The target is an HPt domain-containing protein from Harpellales, and the binder is a nanobody.

Target sequence: MQDSEILDHNIFNQLVEMDDDEHVFLSQLILNYFKHAETTFDKIRYCINTGDLDQLSRLGHSLKGSSASIGLTRMKQACERLQVLGKYKEQVDSNMPDEYLIEAAKIELKATEIEYKRVEEMFIYFFENQ

Starting binder, the first reference: QVQLVESGGGLVQAGGSLRLSCTASGRTNSLYAIAWFRQAPGKERDRVSAISLLRNRTWYHDSVKGRFTISRDNAKNTVYLQMNSLKPEDTAVYYCAANDNLLPNKESSYPYWGQGTQVTVSS

In silico complex, binder last:
Amino acid sequence: MQDSEILDHNIFNQLVEMDDDEHVFLSQLILNYFKHAETTFDKIRYCINTGDLDQLSRLGHSLKGSSASIGLTRMKQACERLQVLGKYKEQVDSNMPDEYLIEAAKIELKATEIEYKRVEEMFIYFFENQ
Amino acid sequence: QVQLVESGGGLVQAGGSLRLSCTASGRTNSLYAIAWFRQAPGKERDRVSAISLLRNRTWYHDSVKGRFTISRDNAKNTVYLQMNSLKPEDTAVYYCAANDNLLPNKESSYPYWGQGTQVTVSS
């Protein structure tokens, strides 16, 4: 089935198998993801405040790729929704008012940050128990 | 590369207080956490307290919980350890250490270290 899981274990376990016995590589990879996500959220807030939908889409795409590469299924989906909002006028309706898309992006960013918090807590707990 | 400089150690009577400081310089944007370790003569070095730089999450060893407080001043790139209600058992060399990974393991997960500062608590 099928609920979207927080973490795709097939992808993540492949990363664990590449890791050394102390998990230094994996923990640095996840730390780099945290820094990328935090920076990306700040940049997305700026894009929302300035109305830069094109940059919103690029930032959503970037974090989506990073999330996918470590198996974060829900983060990937959330970032994809941000990407789609930024491309909405290009892909769906070129007459959609920007203010509507910006309000939707604010709501989606909050939801994305909630999911990110769950991911952060999951990984910190995992590494604390190694 | 990161450099850490501790200050604030010294001699204090039991029940007294000291504040240790750890100032980081260099490529500090790579860091995740700064921790205080201590080592008494003849004993293993133990982590006393830690603070993550990402969300200011804190951790305390049970022996110091309620007496020690770790905090951070981002503007000064400095982490503090406020040590209250000091006991002779707190006597040790205190080291500031920092890591660039998420491992909460022993000192081997911390690649950057200060030179240490002596804290002596007299009865």
């Amino acid at each position: 089935m099928q609920d979207s899981e927080i973490l795709d274990h097939n992808i993540f376990n492949q990363l664990v198998e590449m890791d050394d016995d102390e998990h230094v590589f994996l923990s640095q990879l996840i730390l780099n993801y945290f820094k990328h996500a935090e920076t990306t959220f700040d940049k997305i807030r700026y894009c929302i405040n300035t109305g830069d939908l094109d940059q919103l889409s690029r930032l959503g795409h970037s974090l989506k790729g990073s999330s996918a590469s470590i198996g974060l299924t829900r983060m990937k989906q959330a970032c994809e929704r941000l990407q789609v909002l930024g491309k909405y006028k290009e892909q769906v309706d070129s007459n959609m008012p920007d203010e509507y898309l910006i309000e939707a992006a604010k709501i989606e960013l909050k939801a994305t940050e909630i999911e990110y918090k769950r991911v952060e807590e999951m990984f910190i707990y995992f590494f604390e128990n190694q | 590369q990161v450099q850490l400089v501790e200050s604030g150690g010294g001699l204090v009577q039991a029940g007294g207080s000291l504040r240790l400081s750890c100032t980081a310089s260099g490529r500090t944007n790579s860091l995740y956490a700064i921790a205080w370790f201590r080592q008494a003569p003849g004993k293993e070095r133990d982590r006393v307290s830690a603070i993550s730089l990402l969300r200011n999450r804190t951790w305390y060893h049970d022996s110091v919980k309620g007496r020690f407080t770790i905090s951070r001043d981002n503007a000064k790139n400095t982490v503090y350890l406020q040590m209250n209600s000091l006991k002779p058992e707190d006597t040790a060399v205190y080291y500031c250490a920092a890591n660039d990974n998420l491992l909460p393991n022993k000192e081997s997960s911390y690649p950057y270290w200060g030179q240490g500062t002596q804290v002596t608590v007299s009865s």

None of these proteins was made or tested in a laboratory; the structures and the binding effects alike are computed predictions.

### p.Asp100Asn/Leu102Lys/Leu103Tyr

Upon p.Asp100Asn/Leu102Lys/Leu103Tyr, the complex with the target was predicted to form far less readily, and the starting binder remained the reference. All three mutations lay in CDR3. In the reference, Leu102 sat against the target's Ser27, Ile30, Leu31, Phe34 and Phe127, while Leu103 lay against its His23, Val24, Ser27 and Phe127. Asp100 only grazed target Gln28 and Leu31. The mutant gave no reliable pose, so its own contacts are unknown. A charged lysine probably suited the largely nonpolar surroundings of Leu102 poorly, but the three mutations cannot be separated.

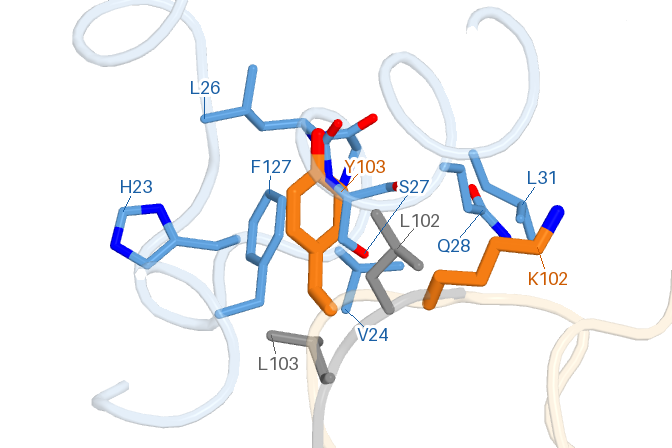
Binder mutations p.Leu102Lys and p.Leu103Tyr, old side chains gray and new ones orange, laid onto the earlier pose beside target residues in blue, including Ser27, Leu31 and Phe127. Throughout, dashed lines are the polar contacts of just the one model drawn; the text follows the consensus of the predictions, so the two can differ.

### p.Tyr32Ala/Asp100Ser

Looking at p.Tyr32Ala/Asp100Ser, the predicted binding verdict was strongly unfavorable, and the reference was unchanged. Tyr32, in CDR1, had rested against the target's Leu31; Asp100 had made only slight contact with target Gln28 and Leu31. No dependable pose was obtained for the mutant. Alanine is much smaller than tyrosine and has no aromatic ring, so lost packing on Leu31 is a plausible cause, although the change at Asp100 may have contributed.

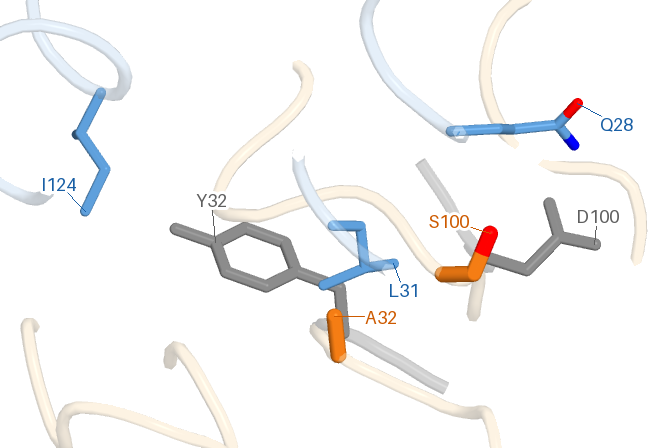
Binder mutations p.Tyr32Ala and p.Asp100Ser laid onto the earlier pose, with target Gln28, Leu31 and Ile124.

### p.Leu54Met/Asn99Ile

Binding of the target by this binder after p.Leu54Met/Asn99Ile was predicted to improve, and the double mutant became the reference. Residue 54, in CDR2, packed against target Phe34 both as leucine and as methionine. Residue 99, in CDR3, had no steady contact with the target before or after. Nearby in CDR1, the backbone hydrogen bond to target Lys35 passed from Ser30 to the binder's Leu31. These contacts do not clearly explain the gain, nor do they show which mutation brought it.

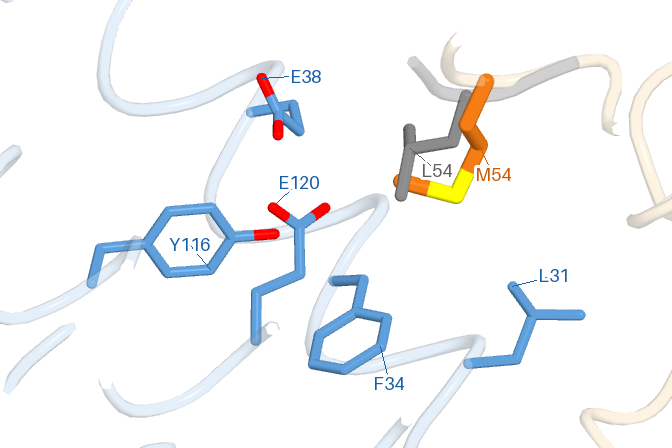
Binder mutation p.Leu54Met near target Leu31, Phe34, Glu38, Tyr116 and Glu120.

### p.Tyr32Asp

The p.Tyr32Asp mutant was predicted to bind far more loosely than the reference, which therefore stood. Here the CDR1 tyrosine was changed alone. It had packed on the target's Leu31, and with aspartate in its place no trustworthy pose emerged. A likely reason is that a small, negatively charged side chain could not replace a large aromatic one beside a nonpolar leucine. The same loss of aromatic bulk would fit the earlier mutant carrying alanine here.

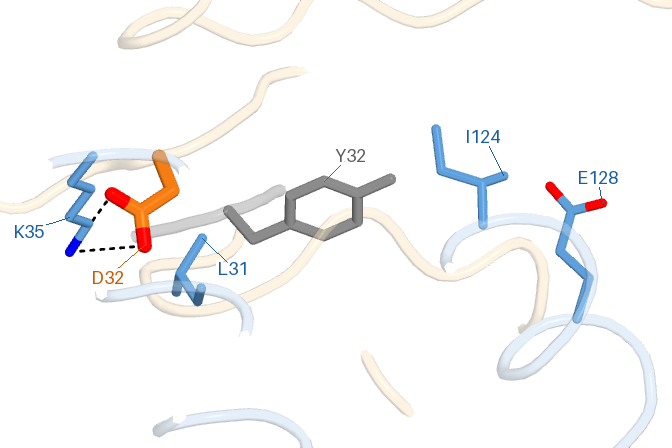
Binder mutation p.Tyr32Asp laid onto the earlier pose, with target Leu31, Lys35, Ile124 and Glu128.

### p.Asn101Gln

When p.Asn101Gln was put into the binder, predicted affinity for the target fell sharply, and the reference was kept. In CDR3, Asn101 had come only marginally into contact with the target's Val24, Ser27, Gln28 and Leu31. The mutant yielded no reliable pose. Glutamine carries the same polar group on a longer side chain, so the added length may have been hard to accommodate, but the light contacts of the reference do not account for so large an effect.

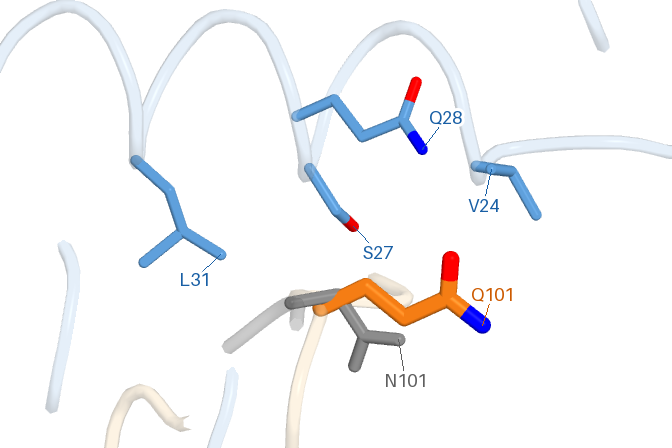
Binder mutation p.Asn101Gln laid onto the earlier pose, with target Val24, Ser27, Gln28 and Leu31.

### p.Pro104Ile

Upon p.Pro104Ile, the complex with the target was predicted to form far more readily, and the mutant became the reference. Residue 104, in CDR3, lay against target Glu128 both as proline and as isoleucine. Elsewhere, Met54 now also packed on target Lys35, while Leu102 gave up its contact with target Ser27. Isoleucine's larger nonpolar side chain may have covered the surface better, though the recorded contacts changed too little to explain the size of the gain.

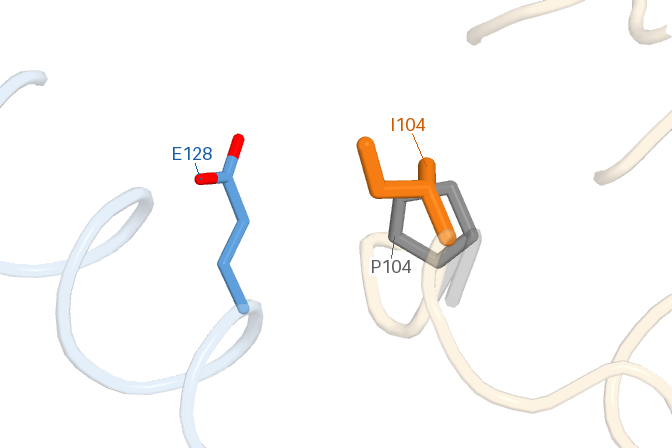
Binder mutation p.Pro104Ile beside target Glu128.

### p.Leu102Asn/Asn105Tyr

Looking at p.Leu102Asn/Asn105Tyr, the predicted binding verdict was strongly unfavorable, and the reference did not change. Leu102 had packed on target Ile30, Leu31, Phe34 and Phe127; as asparagine it held no steady contact. The side chain of Asn105 had hydrogen-bonded to the backbone of target Glu128, whereas Tyr105 packed on target His36. The binder had settled in a different pose. Polar asparagine was probably a poor substitute in Leu102's nonpolar setting, but the paired mutations leave the blame shared.

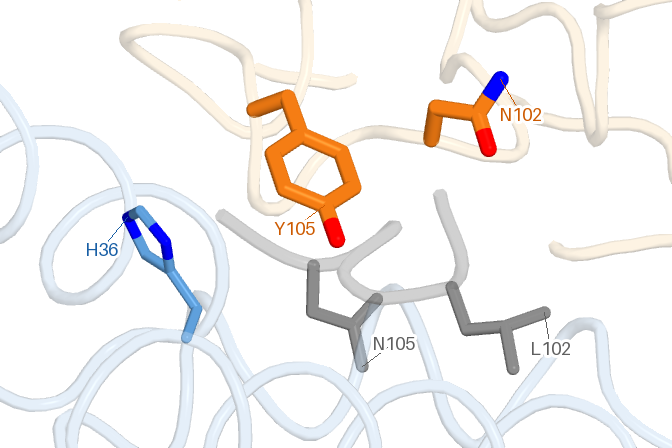
Binder mutations p.Leu102Asn and p.Asn105Tyr, with the old binder laid onto the new pose and target His36 drawn.

### p.Arg55Gly/Leu103Gly

Binding of the target by this binder after p.Arg55Gly/Leu103Gly was predicted to deteriorate greatly, so the reference held. Arg55, in CDR2, had formed salt bridges with target Glu38 and Glu120; Gly55 had no steady contact. Leu103 had packed on target Val24, Ser27, Phe127 and Gln130, whereas Gly103 only skimmed Phe127. Arg57 also exchanged its salt bridge with target Glu128 for packing on Ile124. Glycine has no side chain to replace either the charge or the nonpolar bulk, a likely reason for the loss, but not one that divides it between the two sites.

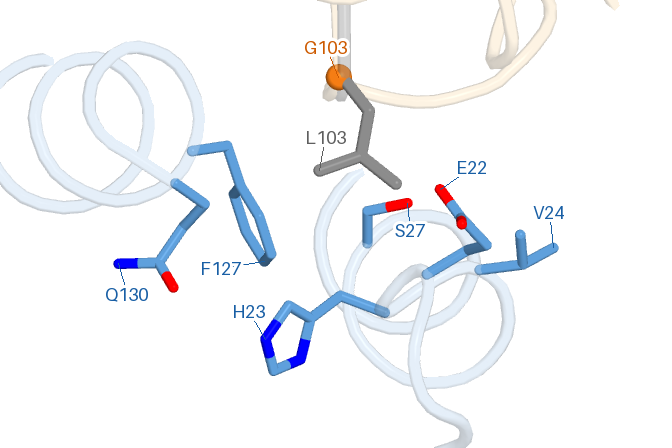
Binder mutation p.Leu103Gly near target Glu22, His23, Val24, Ser27, Phe127 and Gln130.

### p.Asn29Asp

The p.Asn29Asp mutant was predicted to bind about as tightly as the reference, which was retained. Residue 29, in CDR1, used its backbone to hydrogen-bond with target Lys35, and that bond persisted after the mutation. Because the contact did not come from the side chain, exchanging a neutral one for a negative one plausibly mattered little.

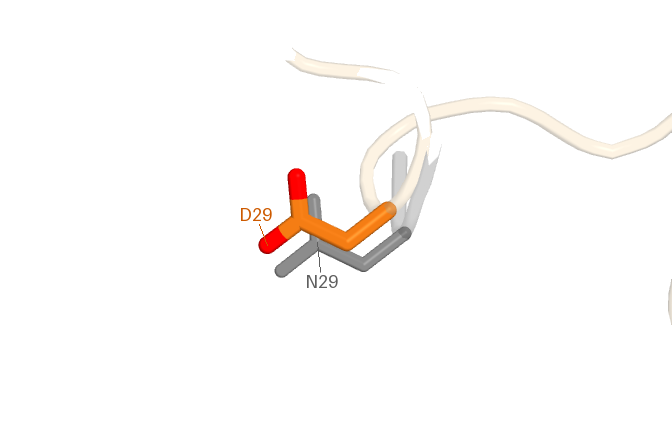
Binder mutation p.Asn29Asp, with no target residue close enough to be drawn.

### p.Leu31Arg

When p.Leu31Arg was put into the binder, predicted affinity for the target fell steeply, and the reference was left in place. The binder's Leu31, in CDR1, had made a backbone hydrogen bond to target Lys35. Arg31 merely brushed that lysine, and the bond was gone. Met54 also lost its packing on Lys35, while Leu102 regained contact with target Ser27. Placing a positive arginine near a positive lysine was probably unfavorable.

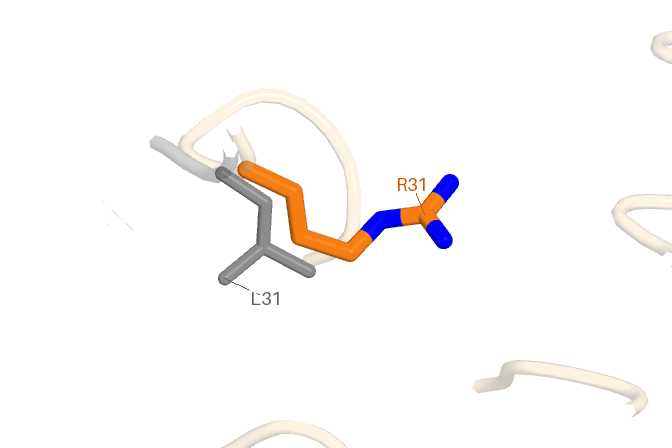
Binder mutation p.Leu31Arg, with no target residue close enough to be drawn.

### p.Leu102Ile

Upon p.Leu102Ile, the complex with the target was predicted to form far less readily, and the reference persisted. This mutation tested CDR3 residue 102 alone. Isoleucine kept the packing on target Ile30, Leu31 and Phe127 and added Ser27, but lost Phe34; Met54 also came away from target Lys35. Leucine and isoleucine are equally nonpolar and alike in size, so the difference may lie in side-chain shape. The modest change in contacts does not fully explain the fall.

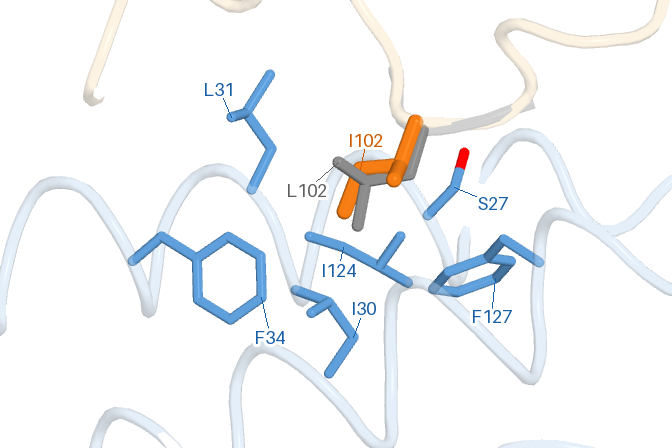
Binder mutation p.Leu102Ile among target Ser27, Ile30, Leu31, Phe34, Ile124 and Phe127.

### p.Asn29Asp/Arg55Lys/Lys106Arg

Looking at p.Asn29Asp/Arg55Lys/Lys106Arg, the predicted binding verdict was neutral, and the reference stayed. Asp29 kept the backbone hydrogen bond to target Lys35. Lys55, still positive, preserved the salt bridges with target Glu38 and Glu120. In CDR3, Lys106 had packed on target Gln130; Arg106 instead formed a salt bridge with Glu22 and side-chain hydrogen bonds to the backbone of Glu22 and Gln130. Conserved charge at residue 55 may explain its tolerance, but the new contacts of Arg106 brought no overall predicted gain here.

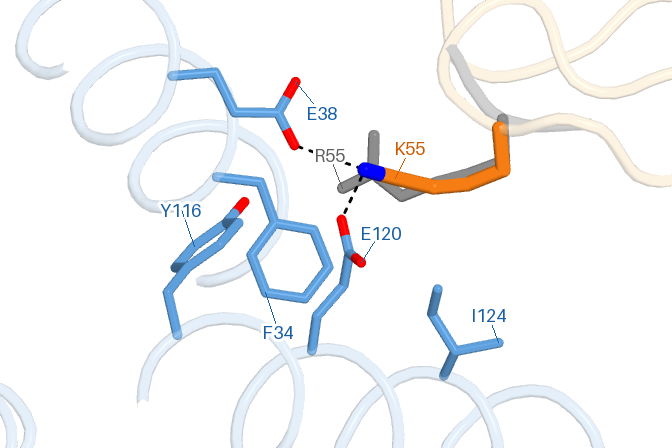
Binder mutation p.Arg55Lys near target Phe34, Glu38, Tyr116, Glu120 and Ile124.

### p.Arg57Lys/Ser108Leu

Binding of the target by this binder after p.Arg57Lys/Ser108Leu was predicted to deteriorate greatly, and the reference was not replaced. Arg57, in CDR2, had formed a salt bridge with target Glu128; Ser108, in CDR3, had no steady target contact. The mutant gave no pose that could be trusted. Lysine retains the positive charge, so charge alone does not explain the result, and neither mutation can be singled out.

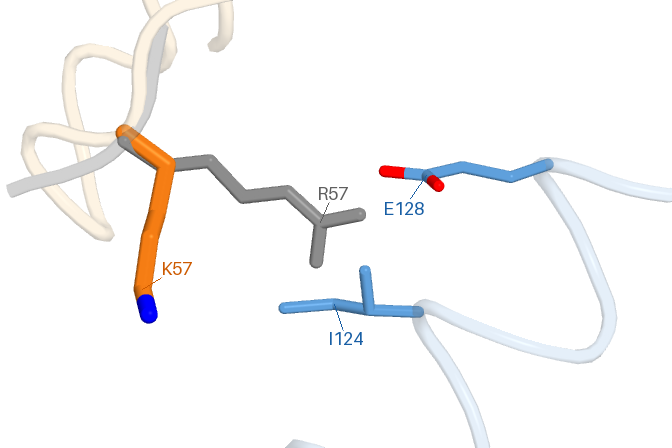
Binder mutation p.Arg57Lys laid onto the earlier pose, with target Ile124 and Glu128.

### p.Asn29Asp/Arg55Ser

The p.Asn29Asp/Arg55Ser mutant was predicted to bind on a par with the reference, which was carried forward. Asp29 again kept its backbone bond to target Lys35. Ser55, small and uncharged, lost the salt bridges with target Glu38 and Glu120. Leu102 gained contact with target Ser27, Leu103 lost it, and Met54 no longer packed on Lys35. The salt bridges of Arg55 therefore seemed dispensable in the prediction, perhaps because other contacts compensated.

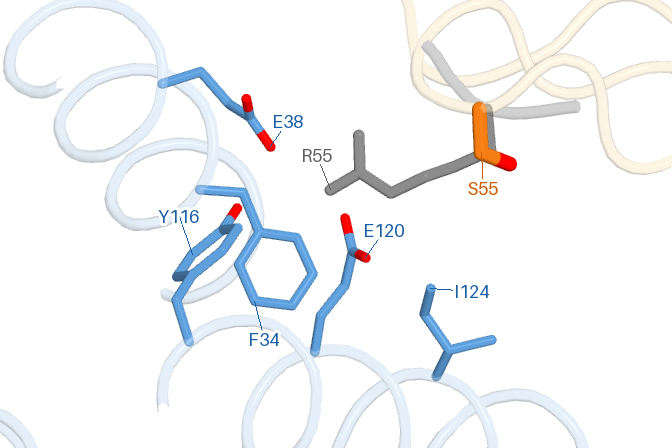
Binder mutation p.Arg55Ser near target Phe34, Glu38, Tyr116, Glu120 and Ile124.

### p.Ser30Ile/Asn56Gly/Lys106Arg

When p.Ser30Ile/Asn56Gly/Lys106Arg was put into the binder, predicted affinity for the target rose, and the triple mutant became the reference. Residue 30 touched target Leu31 and Lys35 only lightly before and after, and residue 56 had no steady contact in either form. Arg106 added a salt bridge with target Glu22 and side-chain hydrogen bonds to the backbone of Glu22 and Gln130, while still packing on Gln130. Its charge pairing with Glu22 may have helped, yet the same mutation had accompanied a neutral result earlier, so the credit stays open.

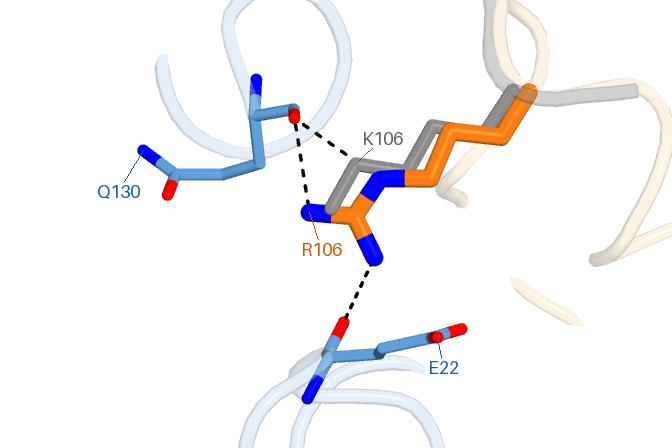
Binder mutation p.Lys106Arg beside target Glu22 and Gln130.

### p.Asp100Ala/Arg106Tyr

Upon p.Asp100Ala/Arg106Tyr, the complex with the target was predicted to form far less readily, and the reference was upheld. Asp100 had hydrogen-bonded to target Gln28; Ala100 made only faint contact with Gln28 and Leu31. Tyr106 kept a side-chain hydrogen bond to the backbone of target Gln130 but lost the salt bridge with Glu22. Leu103 also left Gln130. The loss of polar and charged partners is a reasonable explanation, shared between two mutations.

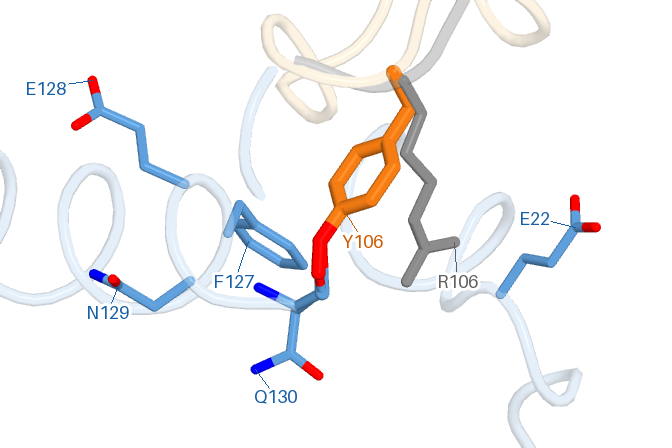
Binder mutation p.Arg106Tyr near target Glu22, Phe127, Glu128, Asn129 and Gln130.

### The resulting binder

The best binder overall was the p.Ser30Ile/Asn56Gly/Lys106Arg mutant, which also carried Met54, Ile99 and Ile104. It was predicted to bind far better than the starting binder.

Best binder sequence: QVQLVESGGGLVQAGGSLRLSCTASGRTNILYAIAWFRQAPGKERDRVSAISLMRGRTWYHDSVKGRFTISRDNAKNTVYLQMNSLKPEDTAVYYCAAIDNLLINRESSYPYWGQGTQVTVSS

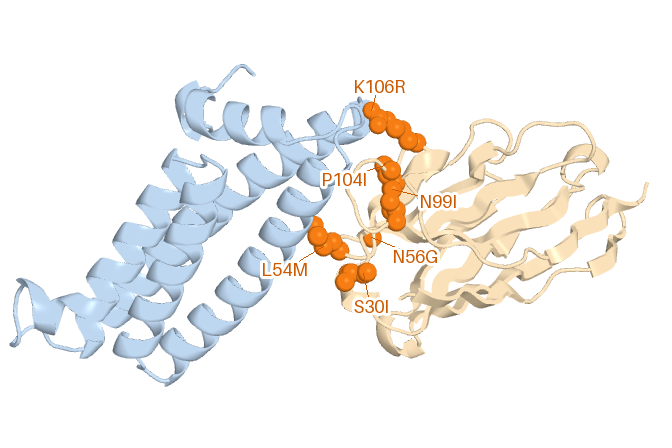
The whole complex, with the target pale blue, the binder pale orange and the side chains that differ from the start shown as orange spheres.

### What this target wants from a binder

The predictions favor a nonpolar CDR3 center set against the target's Ile30, Leu31, Phe34 and Phe127. Leucine was the best residue tried at 102: even isoleucine alone was costly, and lysine and asparagine appeared in poor combinations. Leucine at 103 also looks worth keeping, though its replacements were never tested alone. Isoleucine is favored over proline at 104, and asparagine over glutamine at 101.

In CDR1, the predictions favor an aromatic tyrosine at 32, against target Leu31, and advise against arginine at 31, near target Lys35. Residue 29 tolerates asparagine or aspartate, since its backbone makes the contact.

Around the edge, charge is useful but not uniformly essential. Arginine at 106 can pair with target Glu22, though its separate benefit is unproven. Arg57, facing Glu128, and Asp100, near Gln28, are prudent to keep, with the doubt that their mutations always came in company. Residue 55 accepted lysine and even serine, so its salt bridges matter less than they appear to. Methionine at 54 is a reasonable choice, but its gain came together with Ile99.